Side chains at the interface of a minibinder and ribosomal protein uL22

The starting design is an 83-residue minibinder with three helices, all of which meet its target, the bacterial large ribosomal subunit protein uL22. The structures and binding effects described here are model predictions, and experiments might show something different.

Target sequence: MPALARAVARHVRMTPRKVGYVALPLRKQTVAAALVQLSVTNRRAAKPLVKLLASAFANARQRHPELREEDVIISKLVADEGPRWKRFRAAAFGRAAPILKRTTHITVELEKKP

Starting design: SEDEEEIEERAKIILNVVKNYKYKNPKASKKKLSKVFEALLKKVEKFHKKQAEEEGVDEEDEEFFLRLVKRLKELFLEFLAQQ

A model of the two together, with the target as the first chain:
């Protein structure tokens, strides 16, 4: 049987390394513990993870309305490199210079606590 | 402002730990709820201190954290008054 619930955040405008640092200690923790840690951690990197966890937990509650955040653990939390996107800015003498922005895809899966 | 909205959102997330405890322990007294909240605050402060030691925090991050703790305490007192 697949995970209790799953959610994906695509095209997060942060590098996988930055997301990975915030996400690494959250694996195998309850959703409650992870949300508390994220709420006090690095403001920028924490925001997409909070939204992702809230979305995944909401998906879990659609099937099991009785669940609370402490009843569910994070079984998978991975940050994969997403596509890069180009921006162009004016450069010297009217030329445009490309700027490459890295993105991240974040996948979370939840399971009931044993 | 955006900072105020984020502080409110985060404080409510943290407070849910206490609300979930009350849900699972409906006979819990206000004194017990206060002890649960104090333990939660110690964890919150420990996470912030560990981040400051390992990665550093600037003055803006410290101000944000202090406002977060203040708002969290306010929300807890409002919750407690309703119990």
């Amino acid at each position: 049987m697949p995970a209790l619930a799953r959610a994906v955040a695509r095209h997060v405008r942060m590098t996988p390394r930055k997301v990975g640092y915030v996400a690494l200690p959250l694996r195998k923790q309850t959703v409650a513990a992870a949300l508390v840690q994220l709420s006090v951690t690095n403001r920028r990197a924490a925001k997409p993870l909070v939204k992702l966890l809230a979305s995944a937990f909401a998906n879990a509650r659609q099937r099991h309305p009785e669940l609370r955040e402490e009843d569910v653990i994070i079984s998978k939390l991975v940050a994969d490199e997403g596509p890069r996107w180009k921006r162009f800015r004016a450069a010297a003498f009217g030329r445009a210079a490309p700027i490459l922005k890295r993105t991240t895809h974040i996948t979370v899966e939840l399971e009931k606590k044993p | 402002s955006e900072d105020e909205e984020e502080i409110e959102e985060r404080a409510k997330i943290i407070l849910n730990v206490v609300k979930n405890y009350k849900y699972k322990n409906p006979k819990a007294s206000k004194k017990k709820l206060s002890k649960v909240f104090e333990a939660l605050l110690k964890k919150v402060e420990k996470f912030h201190k560990k981040q400051a030691e390992e990665e550093g925090v600037d003055e803006e991050d410290e101000e944000f954290f202090l406002r977060l703790v203040k708002r969290l305490k306010e929300l807890f007192l409002e919750f407690l008054a309703q119990q």

The binder's first helix runs from the target's Arg43, past Ser39 and Leu35, to the stretch from Arg68 to Asp71. Its second and third helices gather around the target's Val40, at the end of a helix, and the following loop, Thr41 to Arg43. Each candidate makes one substitution in the template, meaning the best binder so far.

The binder's Phe64, in the third helix, rests against the target's Arg43. Imagine a version that differs only by tryptophan in place of Phe64. How would its affinity compare? It is predicted to be higher, and this candidate becomes the template. Trp64 lies against the target's Val40 and Asn42, while the binder's Arg10 gains a hydrogen bond to the backbone of target Leu38. The larger ring probably covers the end of the target helix more fully.

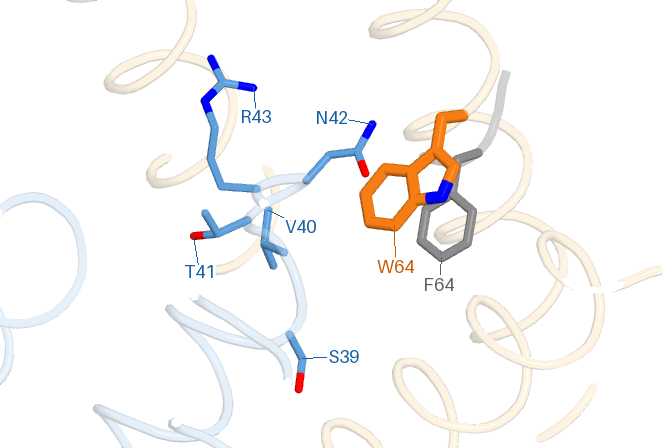
Tryptophan (orange) in place of Phe64 (gray), with the target's Ser39 through Arg43 in blue. Each close-up shows one of several predicted models, with close polar atoms joined by dashes; only those that persist from model to model count as bonds in the text.

In this template, Gln51 of the second helix only grazes the target from Val40 to Arg43. Does asparagine in place of Gln51 weaken binding? No, it is predicted to strengthen it, and Asn51 is carried forward. The new residue just brushes the target's Val40 and Thr41. A shorter amide may be easier to accommodate here, but the contacts do not explain the gain.

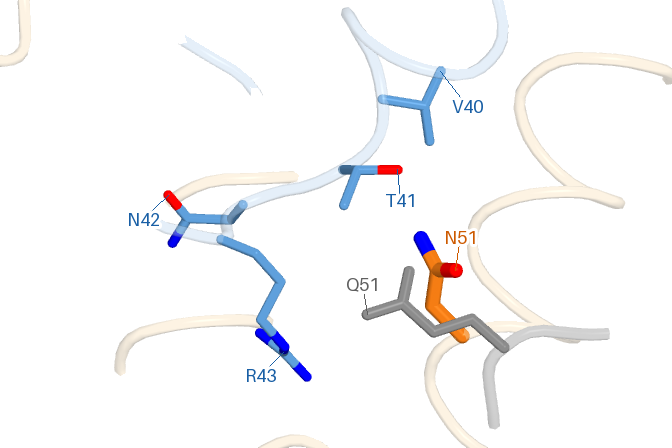
Asparagine in place of Gln51, beside the target's Val40 through Arg43.

The binder's Phe65, in the third helix, leans on the target's Val40. Does binding get worse or better with valine in place of Phe65? Worse, the prediction says, so the template stands. Val65 hardly reaches Val40, and the binder's Trp64 loses its own contact with that residue, while several polar contacts rearrange. Valine is probably too short to complete the nonpolar cover over Val40.

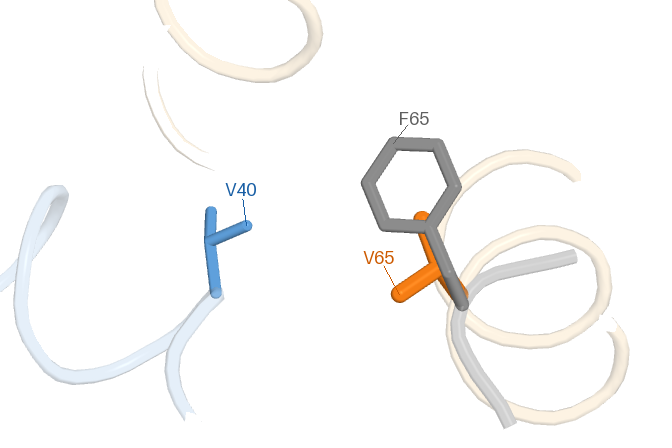
Valine in place of Phe65, near the target's Val40.

Asp61, also in the binder's third helix, makes a hydrogen bond to the target's Asn42 and a salt bridge with its Arg43. How does proline in place of Asp61 stack up against the template? It is roughly level in predicted binding and is not kept. Pro61 has no lasting contact with the target, and the binder's Arg10 loses its bond to target Leu38. The aspartate's polar contacts may bring little net benefit, perhaps because water competes for them.

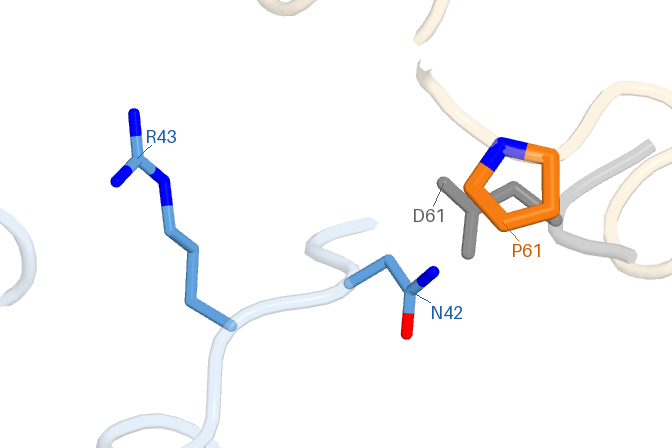
Proline in place of Asp61, with the target's Asn42 and Arg43.

From the binder's second helix, Phe47 lies across the target's Val36, Gln37 and Val40. Would glutamine in place of Phe47 disrupt binding? Yes, predicted binding suffers greatly, and the template is unchanged. The candidate cannot be placed reliably on the target, so its contacts are unknown. A polar amide is likely a poor partner for a patch built largely of valines.

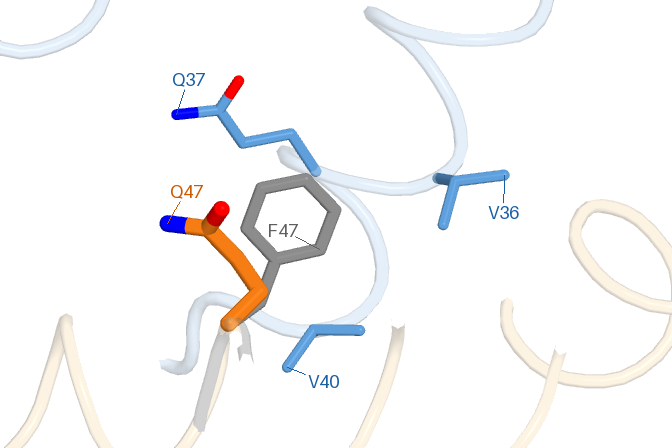
Glutamine in place of Phe47, laid onto the template's pose beside the target's Val36, Gln37 and Val40.

The template's Trp64 covers the target's Val40 and Asn42. Suppose phenylalanine returns in place of Trp64, now with Asn51 present. How would affinity compare? It is predicted to be much lower, so tryptophan stays. Phe64 only skims the target's Asn42, and the binder's Arg10 loses its hydrogen bond to target Leu38. This supports the idea that the larger ring both fills the site and helps seat the first helix.

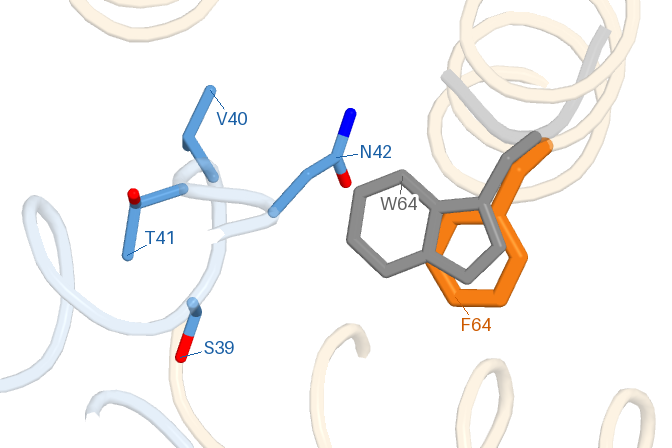
Phenylalanine in place of Trp64, with the target's Ser39 through Asn42.

His48, in the binder's second helix, has only glancing contact with the target's Val40. Does isoleucine in place of His48 weaken binding? Yes, by a wide predicted margin, and histidine is retained. No dependable bound arrangement emerges. So light a contact does not explain the loss, though histidine may help hold the binder's own helices in position.

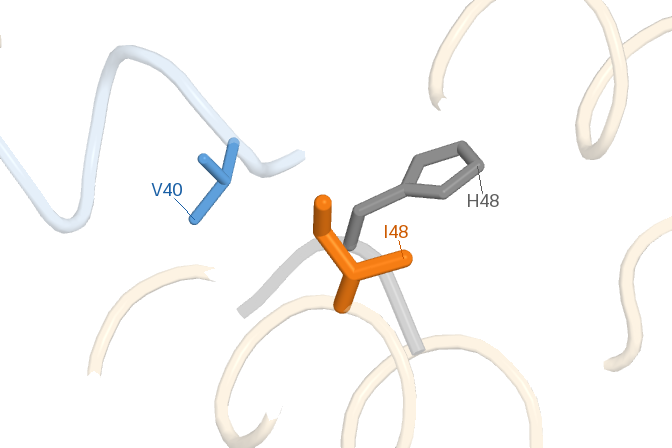
Isoleucine in place of His48, near the target's Val40.

Toward the end of the binder's first helix, Tyr23 lies against the target's Arg68. Is binding worse or better with lysine in place of Tyr23? Much worse, as modelled, and the candidate is set aside. Lys23 scarcely meets Arg68. The binder's Asn20 loses its contact with that arginine and its hydrogen bond to target Glu70, and the binder's Lys24 loses its salt bridge to Glu70. New contacts from binder Asn51 and Leu68 to target Thr41 and Val40, respectively, do not compensate. Arginine's flat charged group probably favors an aromatic neighbor.

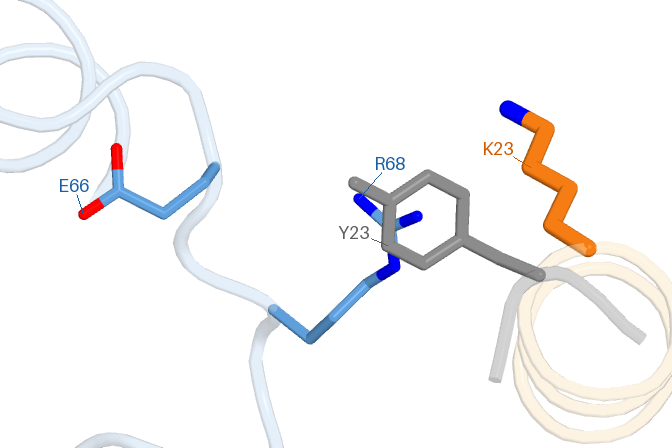
Lysine in place of Tyr23, with the target's Glu66 and Arg68.

Arg10, in the binder's first helix, presses against the target's Ser39 and forms hydrogen bonds to the backbone of its Leu38, Ser39 and Thr41. Where does serine in place of Arg10 stand against the template? Far behind in predicted binding, so arginine stays. The candidate has no trustworthy placement on the target. Backbone carbonyls at the end of a helix are free to accept hydrogen bonds, and serine is presumably too short to reach them.

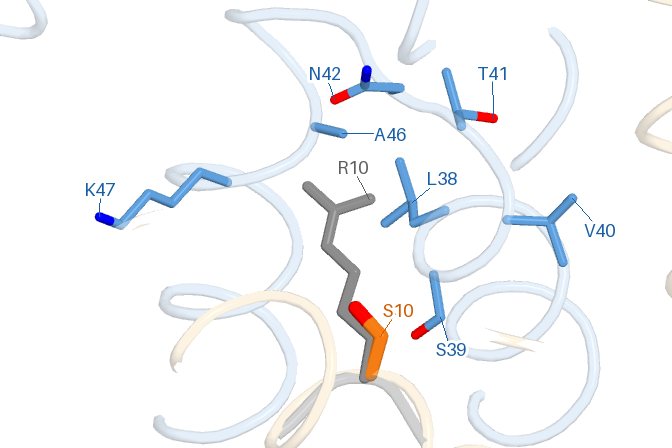
Serine in place of Arg10, laid onto the template's pose near the target's Leu38 through Asn42, Ala46 and Lys47.

The ring of the binder's Phe65 sits against the target's Val40. Would leucine in place of Phe65 disrupt binding? Yes, the predicted loss is large, and the template holds. Leu65 makes only faint contact with Val40. Since valine also falls short, nonpolar character alone seems insufficient, and the position probably needs the reach and broad face of the ring.

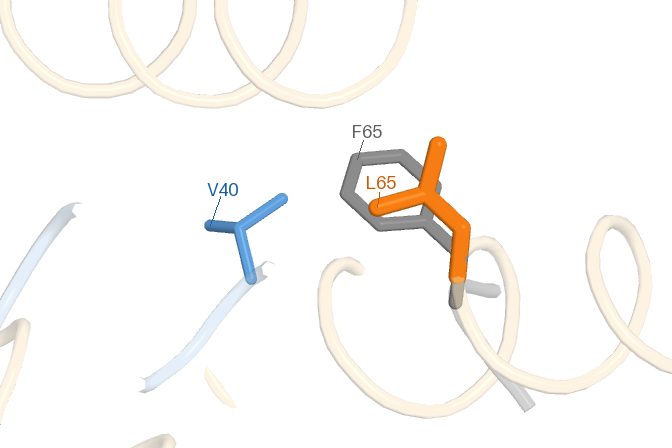
Leucine in place of Phe65, near the target's Val40.

Now picture leucine in place of Tyr23, the binder residue that rests on the target's Arg68. How would affinity compare with the template's? It is computed to be far lower, and tyrosine remains. Leu23 hardly engages Arg68, and the binder's Asn20 again loses its contact there and its hydrogen bond to target Glu70. Leucine is uncharged, so repulsion cannot account for both results at this position. The missing tyrosine ring is the likelier common cause.

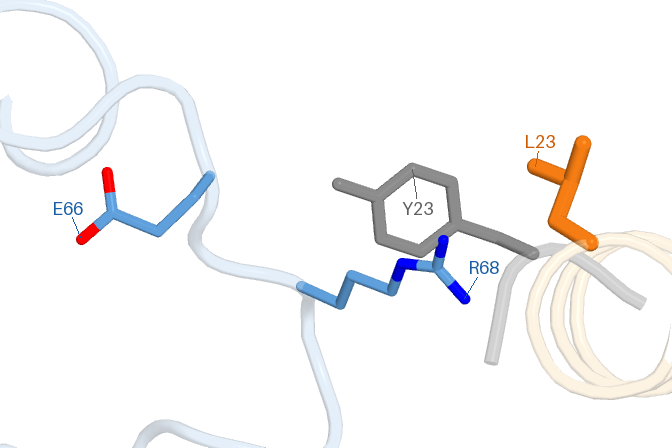
Leucine in place of Tyr23, with the target's Glu66 and Arg68.

The binder's Arg10 offers both close contact with the target's Ser39 and hydrogen bonds to the nearby backbone. Does leucine in place of Arg10 weaken binding? Yes, severely in the prediction, and it is not adopted. How this candidate would sit is uncertain. Leucine has more bulk than serine, but its side chain cannot donate hydrogen bonds, which suggests that arginine's polar tip matters.

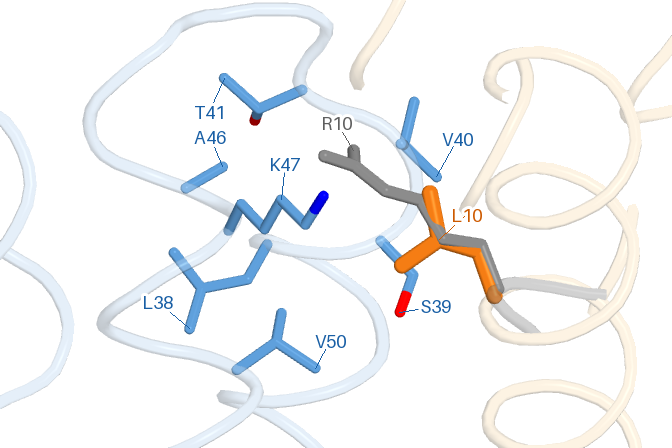
Leucine in place of Arg10, laid onto the template's pose near the target's Leu38 through Thr41, Ala46, Lys47 and Val50.

The binder's His48 lies just within reach of the target's Val40. Does binding get worse or better with valine in place of His48? It is expected to be much worse, so the template stays, and no reliable complex is obtained. Again the contacts offer no explanation. Valine and isoleucine both branch close to the backbone and lack histidine's polar ring, and either feature might unsettle this part of the binder.

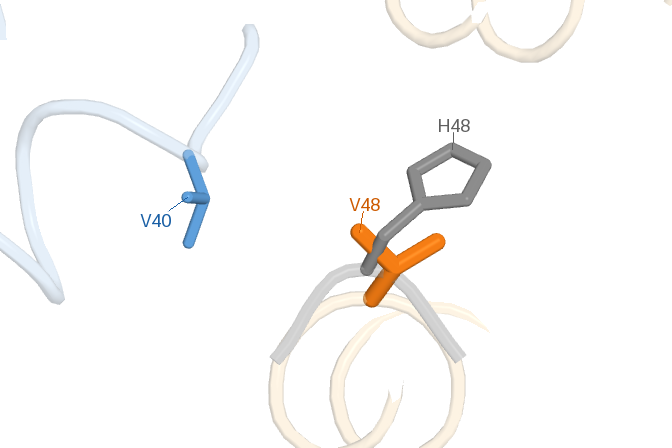
Valine in place of His48, near the target's Val40.

The binder's Phe47 spans the target's Val36, Gln37 and Val40. How does glutamate in place of Phe47 measure up? It falls far behind the template in predicted binding and is dropped. As with glutamine, its position on the target is unresolved. Burying a carboxylate against valines would likely strip away its water without supplying a partner for the charge.

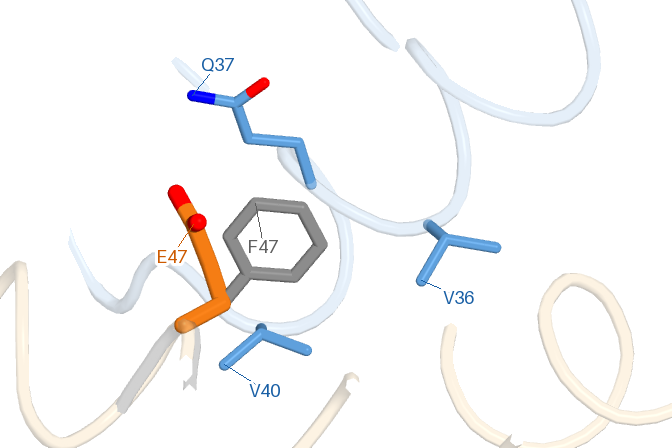
Glutamate in place of Phe47, laid onto the template's pose beside the target's Val36, Gln37 and Val40.

Would isoleucine in place of Phe47, facing the same Val36, Gln37 and Val40 of the target, disrupt binding? No, it enhances predicted binding, and Ile47 joins Asn51 and Trp64 in the template. It keeps contact with each of those target residues, and the binder's Asn51 gains a hydrogen bond to target Thr41. The patch seems to need a nonpolar partner but not an aromatic one, and the smaller side chain may let the second helix settle more snugly.

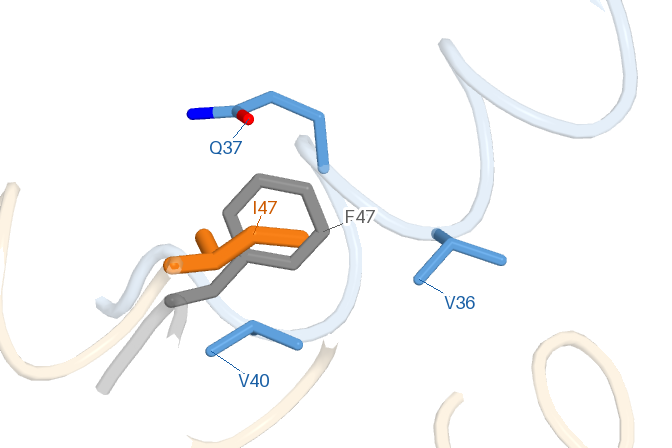
Isoleucine in place of Phe47, with the target's Val36, Gln37 and Val40.

In the new template, Arg10 still bonds to the backbone of the target's Leu38, Ser39 and Thr41. Imagine lysine in place of Arg10. How would affinity compare? It is predicted to be lower, so arginine is kept. Lys10 still rests on target Ser39, but its hydrogen bonding reaches only Thr41. The binder's Asn20 and Asn51 lose their bonds to target Glu70 and Thr41, and its Ile47 loses contact with target Val36. Length and charge apparently cannot replace arginine's forked tip, which can serve several carbonyls at once.

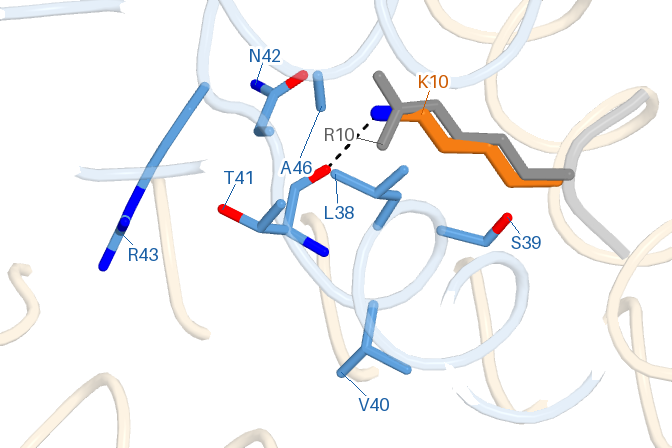
Lysine in place of Arg10, with the target's Leu38 through Arg43 and Ala46.

The binder's Trp64 lies over the target's Val40 and Asn42. Does asparagine in place of Trp64 weaken binding? Yes, modelled binding drops sharply, and the template stands. Asn64 merely brushes target Asn42. The binder's Arg10 loses its bonds to target Leu38 and Thr41, and its Asn51 also lets go of Thr41. As with phenylalanine, a smaller side chain here seems to loosen the surrounding hydrogen bonds.

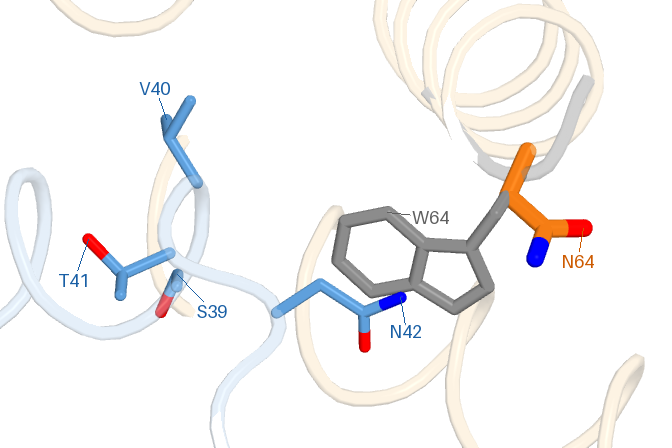
Asparagine in place of Trp64, with the target's Ser39 through Asn42.

The binder's Asp61 has its hydrogen bond to target Asn42 and its salt bridge with target Arg43. Is binding worse or better with glutamate in place of Asp61? Most likely neither, by the prediction, and aspartate stays. Glu61 keeps the salt bridge and lies against Asn42, while the backbone of the binder's Gly56 loses a hydrogen bond to Arg43. Together with the proline result, this suggests a tolerant position.

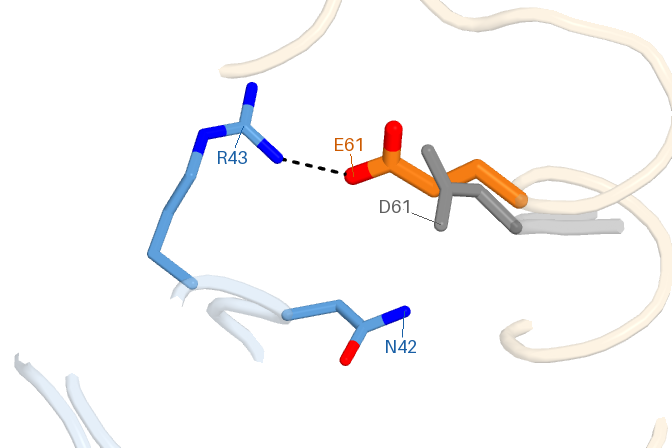
Glutamate in place of Asp61, with the target's Asn42 and Arg43.

Ile14, in the binder's first helix, sits against the target's Ser39. How does leucine in place of Ile14 stack up against the template? It is behind in predicted binding and is not carried forward. Leu14 touches the target's Val36 and Val40 as well as Ser39, so the contacts do not explain the decline. Its different branching may fit less comfortably even as it reaches more of the target.

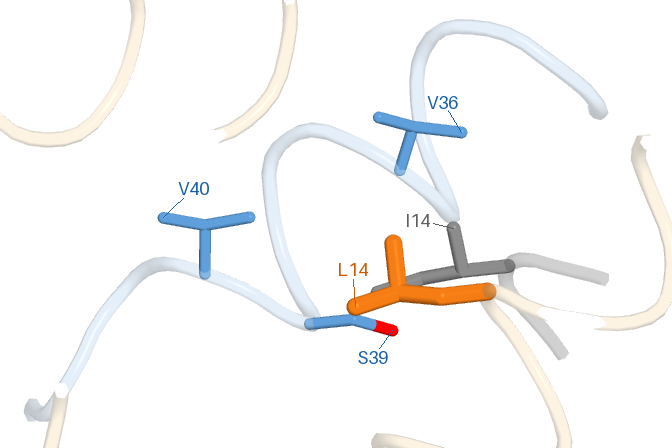
Leucine in place of Ile14, with the target's Val36, Ser39 and Val40.

The best design overall has isoleucine in place of Phe47, asparagine in place of Gln51 and tryptophan in place of Phe64. It is predicted to bind far better than the starting design, and its interface is modelled with confidence.

Final design: SEDEEEIEERAKIILNVVKNYKYKNPKASKKKLSKVFEALLKKVEKIHKKNAEEEGVDEEDEEWFLRLVKRLKELFLEFLAQQ

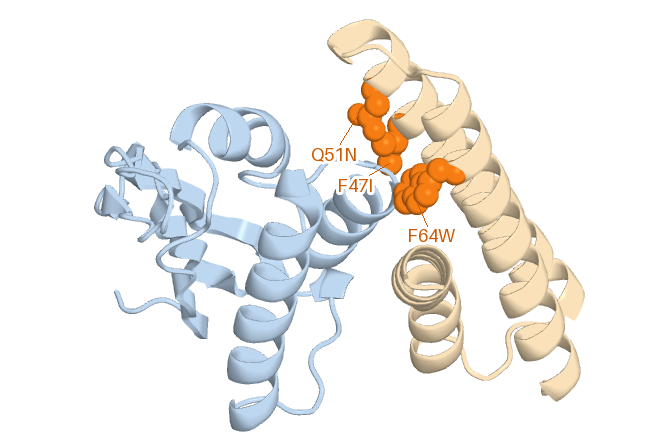
The final complex, with the target in pale blue, the binder in pale orange and the side chains that differ from the start as orange spheres.

The predictions favor a binder that surrounds the target's Val40 with nonpolar side chains of particular shapes: isoleucine at binder position 47, tryptophan at 64 and phenylalanine at 65. Beside this cluster they favor arginine at 10, bonding to the backbone where the target helix ends, and the short amide of asparagine at 51, next to target Thr41. Farther along, they prefer tyrosine at 23 against the target's Arg68, where it appears to support neighboring polar contacts. His48 and Ile14 of the binder are also best retained, although their contacts do not show why, while position 61 accepts aspartate, glutamate or proline about equally.

The same predictions argue against polar or charged side chains at binder position 47, smaller residues at 64 or 65, loss of the ring at 23, valine or isoleucine at 48, and leucine at 14. At position 10 they disfavor every replacement tried, even lysine, which keeps the charge.